Scientist: The target is an endonuclease domain-containing protein from Phascolarctobacterium: MGFIEQNRDLLPYAKYLRKNMTKQEKHLWYDFLSKHRLKWYRQRIIGSYIVDFYCSKLKLVIEIDGGQHLQKNNLYCDNVRTLALQQEGIYVLRFMNSDIDYHFDYVCNEIEKNINERLEKCMDSISKKSPL

The starting minibinder is: MYEEIRLIAQRAKRAGKDRAAQRRTLAKARRLHGRVEREQARLAREGTRAQRAEINLFNFHTDIIVVFLVRLLA

In silico complex, binder last:
């Protein structure tokens, strides 16, 4: 149910990214996600992708888009990436570096809002009798 | 154990904004989650694939119920 196959060829890249987090990634991790009640993973391999932050319990990905963010090719690759993750039932929240730098309270509130929405959906599923 | 999980989830939803009911249900959910975690550890070493899959699902569901109630009480 929560298992998603990992591409082992990506392990060295995931390790590198964890050692070389951006300022914004460090800010979100150390000031919010690492302290959170729910378990979050950094630079988690999901299928063929390495995502910035992942909550496996809610299948929720958070990504911080860097400075190359507005080139058309980057937007296309982001869309393909999002669709692939959505096929695995994963919801993706994206923030810009500037959101982290200048609107951090908004970022944290938006994450909590999405956590609450997914929790409500999970509770509805758990509480229902199986129709079959 | 499956029915016990579902009934606790139903109680959690039905508690609404009743803090005492929320707290009582959270206590039950935490006890059930602890039981499930201990069984999960045992079955990781001794269980069949089917037993591990089932207990993993129970762990996931009981953890979700706890998280839900903790957030309501915060």
């Amino acid at each position: 149910m929560g298992f998603i196959e990992q591409n082992r060829d990506l392990l060295p890249y995931a390790k590198y990214l964890r050692k070389n987090m951006t300022k914004q990634e460090k800010h979100l991790w150390y000031d919010f996600l690492s302290k959170h009640r729910l378990k979050w993973y950094r630079q988690r391999i999901i299928g063929s992708y390495i995502v910035d932050f992942y909550c496996s319990k809610l299948k929720l990905v958070i990504e911080i888009d860097g400075g190359q963010h507005l080139q058309k090719n980057n937007l296309y690759c982001d869309n393909v990436r999002t669709l692939a993750l959505q096929q695995e039932g994963i919801y993706v929240l994206r923030f810009m570096n500037s959101d982290i730098d200048y609107h951090f309270d908004y970022v944290c509130n938006e994450i909590e809002k999405n956590i609450n929405e997914r929790l409500e959906k999970c509770m509805d599923s758990i509480s229902k009798k199986s129709p079959l | 154990m499956y029915e016990e999980i579902r009934l606790i989830a139903q109680r959690a939803k039905r508690a609404g904004k009743d803090r005492a009911a929320q707290r009582r249900t959270l206590a039950k959910a935490r006890r059930l989650h602890g039981r499930v975690e201990r069984e999960q550890a045992r079955l990781a070493r001794e269980g069949t694939r089917a037993q591990r899959a089932e207990i993993n699902l129970f762990n996931f569901h009981t953890d979700i119920i706890v998280v839900f109630l903790v957030r309501l009480l915060a």

All structures and changes in binding discussed here are predictions, not measurements.

The first design changes Val70 to Glu in the binder's third helix. What happens?

Colleague: It is far more likely to bind, by the model. Valine has no stable partner, whereas glutamate forms a salt bridge with the target's Arg37, and that charge pairing probably explains the gain. The binder's Arg71 also comes to rest against target Ile115. This becomes the working design.

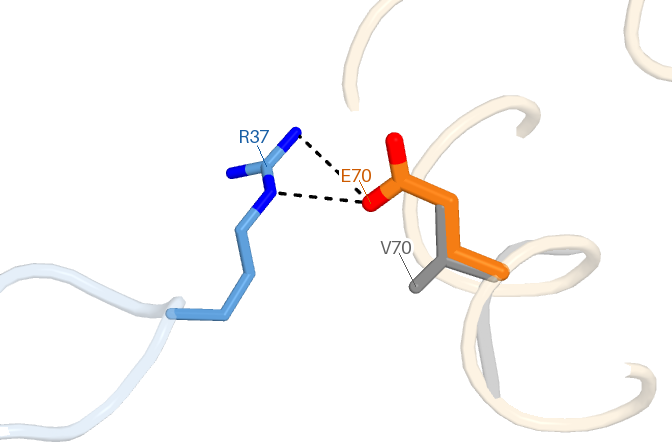
Val70 to Glu beside target Arg37, with the old side chain in gray, the new one in orange and target residues in blue. Here and below, any dashes link polar atoms that lie close in one sampled model; the text counts only contacts that most of the models share.

Scientist: What about Glu70 to Tyr at the same position?

Colleague: Predicted binding becomes far less likely. Tyrosine is uncharged, so it cannot keep the salt bridge to target Arg37, and its ring finds no lasting contact instead. The binder's Arg71 also leaves target Ile115. Glu70 stays.

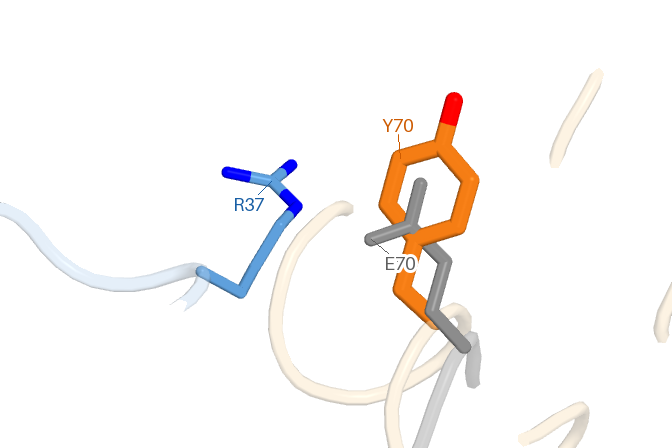
Glu70 to Tyr, shown with target Arg37.

Scientist: And Ala9 to Ile in the first helix, together with Ile64 to Trp in the third?

Colleague: The model finds this pair far less likely to bind and cannot place the binder reliably. In the working design, Ala9 lies against target Ile126 and Ser127, while Ile64 nestles among target Lys57, Leu119, Cys122 and Ile126. Larger side chains may crowd these spots, but this design cannot tell us which mutation is responsible. Neither is kept.

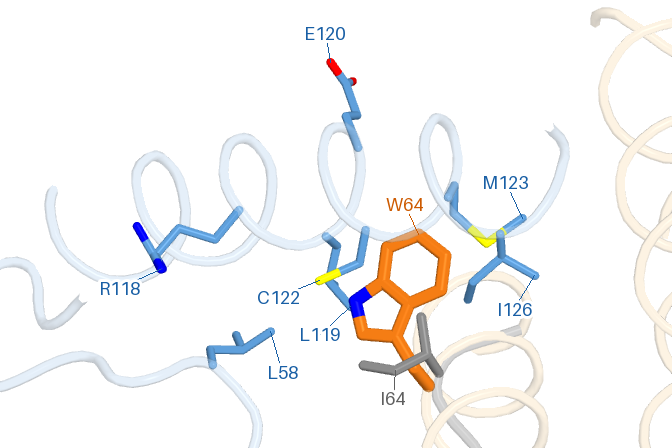
Ile64 to Trp, laid onto the working design's pose, with target residues including Leu119, Cys122, Met123 and Ile126.

Scientist: How does His61 to Gln, in the third helix, fare?

Colleague: It is about as likely to bind as the working design, by the model. Both polar side chains lean on target Ile126, which suggests that this contact does not need the histidine ring. His61 remains in the working design.

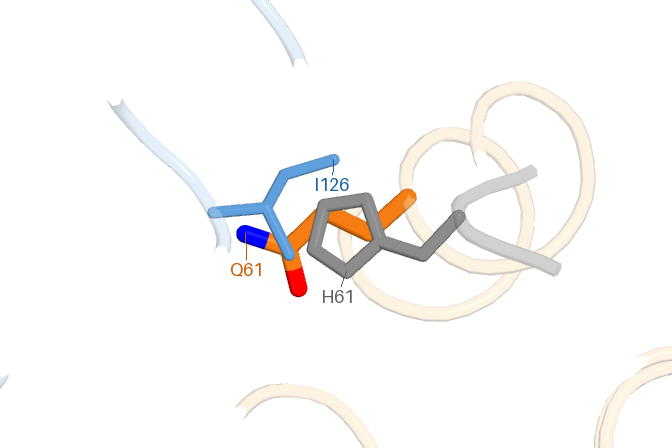
His61 to Gln, next to target Ile126.

Scientist: What does Tyr2 to Lys do, at the start of the first helix?

Colleague: The predicted likelihood of binding hardly moves. Tyrosine makes a hydrogen bond to the backbone of target Ser130, while lysine holds on to nothing consistently. That bond to the target's tail seems to contribute little. The mutation is not carried forward.

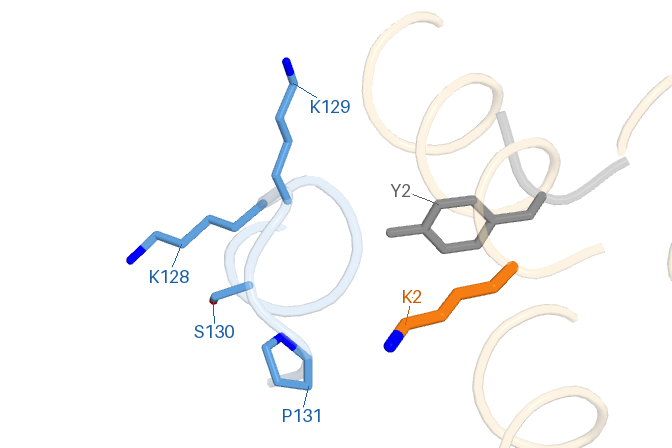
Tyr2 to Lys, with the target's Lys128 through Pro131.

Scientist: Back in the third helix, what about Asp63 to Lys?

Colleague: That design is less likely to bind, by the model. Aspartate forms salt bridges with target Arg37 and Lys57, whereas lysine merely rests against Lys57, bringing like charges together. The binder's Glu70 and Arg71 also lose their bridges to target Arg37 and Glu112, respectively, and extra packing by binder Phe60 apparently fails to compensate. Asp63 stays.

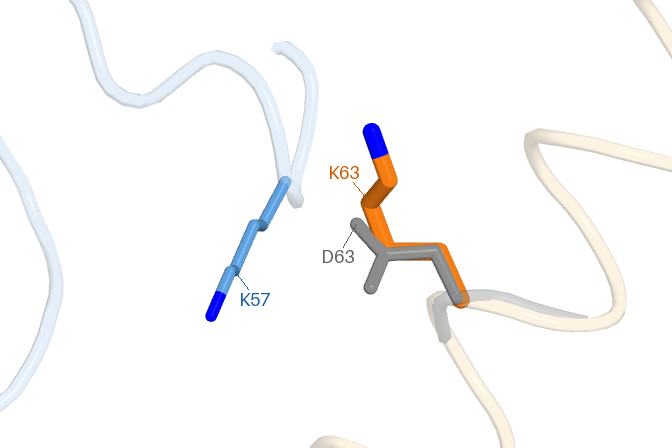
Asp63 to Lys near target Lys57, with the old binder laid onto the new pose.

Scientist: Suppose the mutation is Glu70 to Asp?

Colleague: The model makes binding less likely. The charge is the same, but aspartate is one carbon shorter and only grazes target Arg37, where glutamate forms a salt bridge. Reach appears to matter as well as charge, and the working design keeps glutamate.

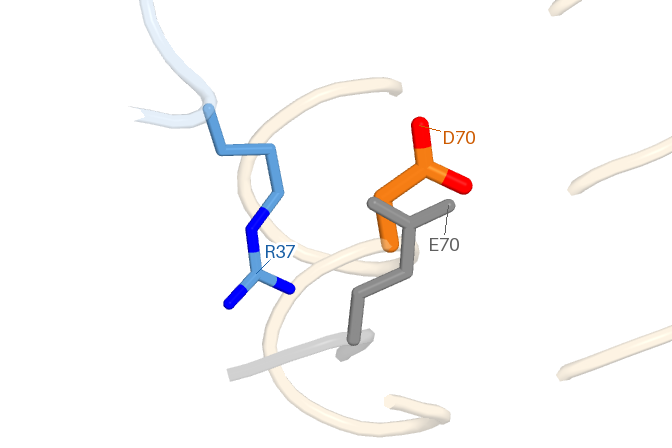
Glu70 to Asp, shown with target Arg37.

Scientist: What comes of Arg6 to Gln in the first helix?

Colleague: It is predicted to be roughly as likely to bind. Arginine lies along target Ser127, Lys128 and Lys129. Glutamine still touches Lys129, and its amide makes a hydrogen bond to the backbone of Lys128. This looks like an even trade, and Arg6 is retained.

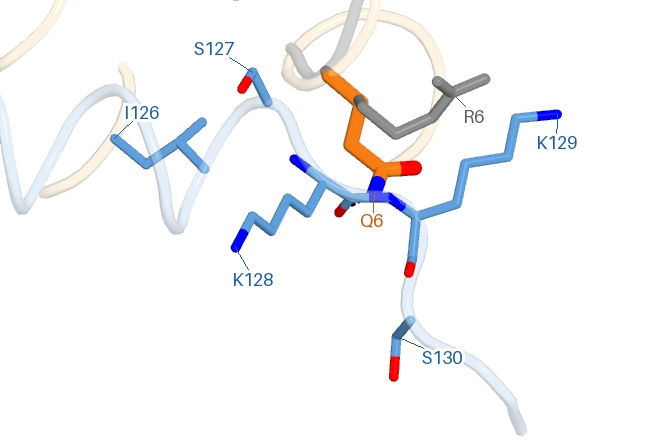
Arg6 to Gln, alongside the target's Ile126 through Ser130.

Scientist: And Glu70 to Pro?

Colleague: By the model, it is far less likely to bind, and no trustworthy arrangement of the complex emerges. Proline has no charge to offer target Arg37. It also lacks the backbone hydrogen used in helical hydrogen bonds, so it may distort the third helix as well. Glu70 stays.

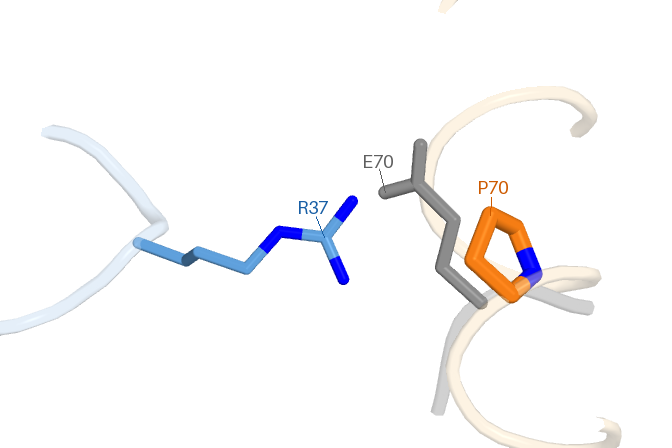
Glu70 to Pro, shown with target Arg37.

Scientist: How about His61 to Ile?

Colleague: Binding comes out far less likely in the prediction. Isoleucine keeps histidine's contact with target Ile126 and adds one with target Leu132, so the contacts do not explain the drop. Since glutamine is tolerated, the position may prefer a polar side chain, or one that does not branch next to the backbone. The mutation is dropped.

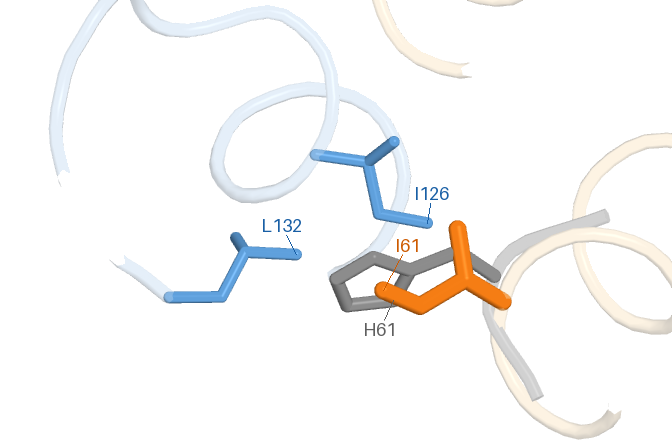
His61 to Ile, with target Ile126 and Leu132.

Scientist: What happens with Val67 to Gln, further along the third helix?

Colleague: The modelled chance of binding is much the same. Valine sits against the target's hydrophobic Leu38 and Leu119, while glutamine meets target Lys57 and makes a hydrogen bond to its backbone. The binder shifts, so its Phe60 gains packing while its Glu70 and Arg71 lose their salt bridges. Gains and losses may cancel. Val67 remains.

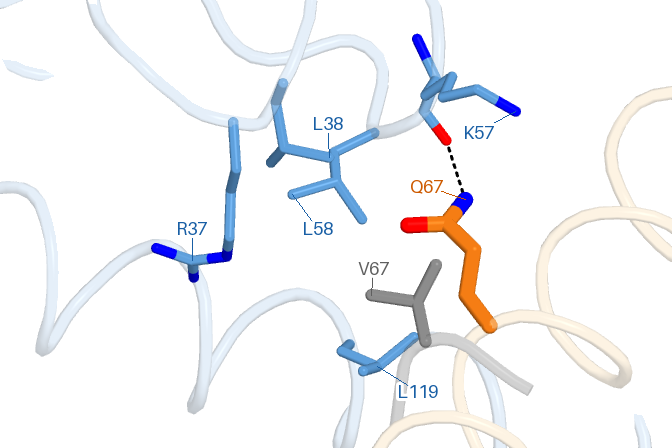
Val67 to Gln, among target Arg37, Leu38, Lys57, Leu58 and Leu119.

Scientist: And Phe60 to Met with Phe68 to Pro, both in that helix?

Colleague: This design is far less likely to bind, according to the model, which leaves its placement uncertain. Before the change, Phe60 touches target Lys57 and Phe68 covers target Met123. A proline disrupting the helix is a plausible cause, though the two mutations are not separated here. Both are set aside.

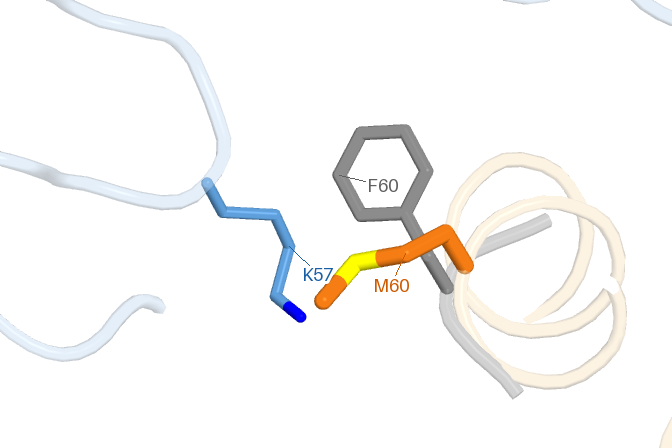
Phe60 to Met, laid onto the working design's pose, near target Lys57.

Scientist: What about Phe60 to Asp with His61 to Gln?

Colleague: The model rates this one far more likely to bind. Phenylalanine only rests against target Lys57, whereas aspartate keeps that contact and adds a salt bridge. Gln61 touches target Ile126 as histidine does, while binder Ile64 loses contact with target Leu119. Because His61 to Gln alone makes little difference, the new charge pair probably drives the gain. Both mutations join Glu70 in the working design.

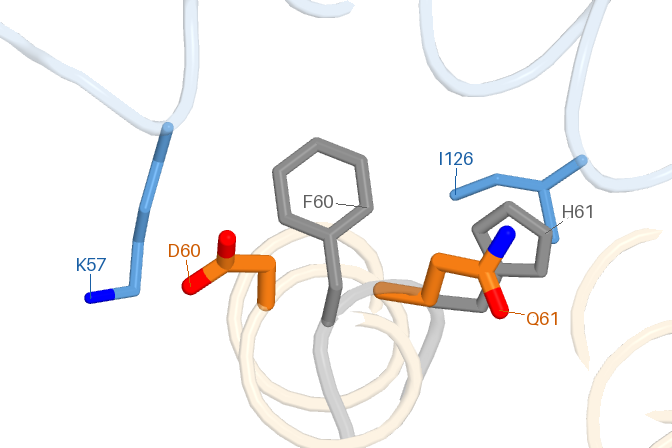
Phe60 to Asp and His61 to Gln, with target Lys57 and Ile126.

Scientist: Still in the third helix, how do Glu54 to Gly and Phe68 to Tyr do together?

Colleague: They leave the design about equally likely to bind, by the model. Position 54 has no regular contact with the target in either form, and tyrosine lies against target Met123 just as phenylalanine does. Either aromatic ring seems to serve. Neither mutation is adopted.

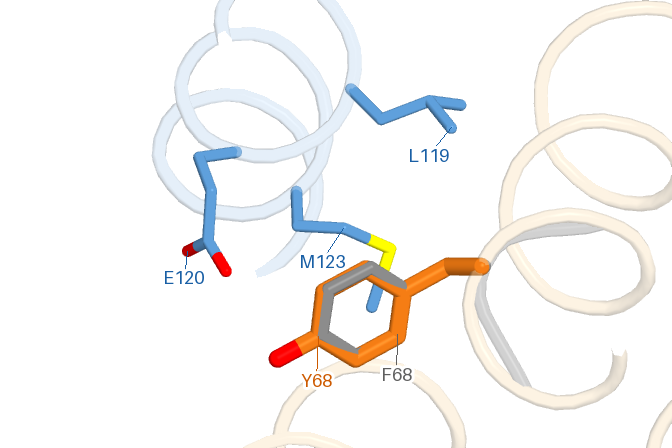
Phe68 to Tyr, with target Leu119, Glu120 and Met123.

Scientist: What does Ala9 to Ile do on its own?

Colleague: It makes predicted binding less likely. Both residues touch target Ile126 and Ser127, but with isoleucine, binder Tyr2 loses its hold on target Ser130 and binder Arg6 leaves Ser127. The extra bulk may nudge the first helix away. This could also account for part of the earlier loss alongside Ile64 to Trp. Ala9 stays.

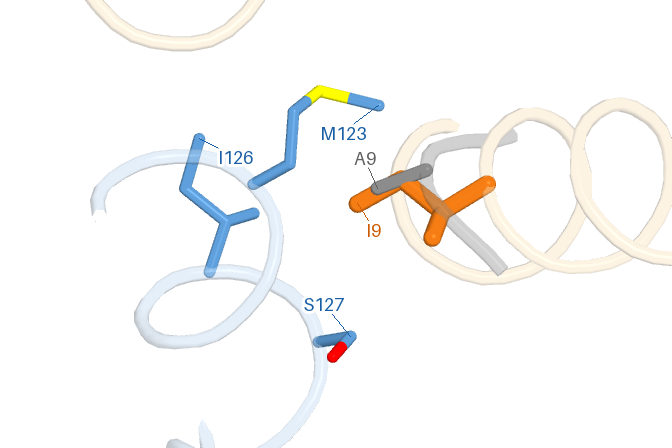
Ala9 to Ile, with target Met123, Ile126 and Ser127.

Scientist: And Tyr2 to Arg?

Colleague: The model sees essentially no change in the likelihood of binding. Tyrosine now lies along target Lys129, Ser130 and Pro131, with hydrogen bonds to the backbone of the first two, while arginine settles on none of them. As with lysine, losing these contacts seems cheap, perhaps because the target's tail is flexible. Tyr2 is retained.

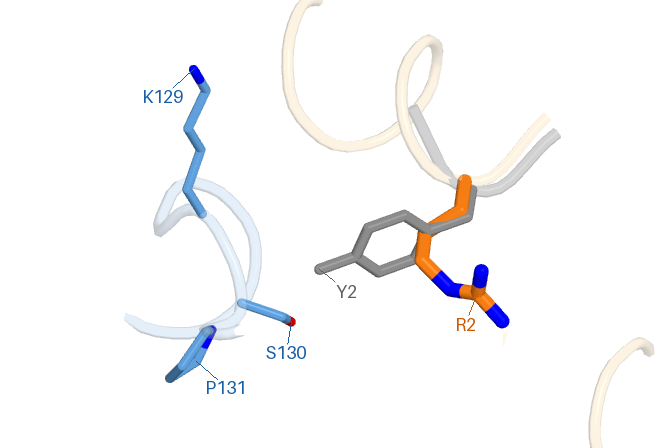
Tyr2 to Arg, with target Lys129, Ser130 and Pro131.

Scientist: Which design comes out best overall?

Colleague: The one carrying Val70 to Glu, Phe60 to Asp and His61 to Gln. By the model, it is far more likely to bind than the start, and its interface is predicted with confidence. Its sequence is: MYEEIRLIAQRAKRAGKDRAAQRRTLAKARRLHGRVEREQARLAREGTRAQRAEINLFNDQTDIIVVFLERLLA

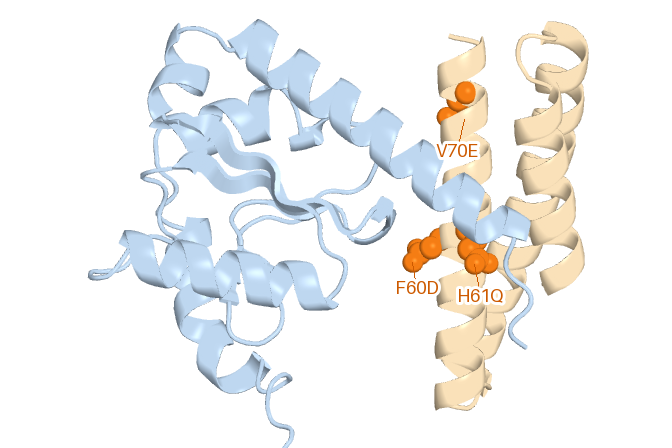
The whole final complex, with the target in pale blue, the binder in pale orange and side chains that differ from the start as orange spheres.

Scientist: So what does this target want from a binder?

Colleague: The predictions favor acidic side chains facing the target's Arg37 and Lys57: aspartate at binder positions 60 and 63, and the longer glutamate at 70. Beside them, the binder's hydrophobic Ile64, Ile65, Val67 and Phe68 cover the target helix around Leu119, Met123 and Ile126, though position 67 also accepts glutamine. Binder Lys13 and Arg71 pair with target Asp124 and Glu112, respectively, but no mutation tests them directly.

The model also prefers a small alanine at binder position 9 and histidine or glutamine at 61, while positions 2 and 6 look forgiving. It disfavors a positive charge at 63, a shorter or uncharged residue at 70, isoleucine at 9 or 61, and probably proline within the third helix.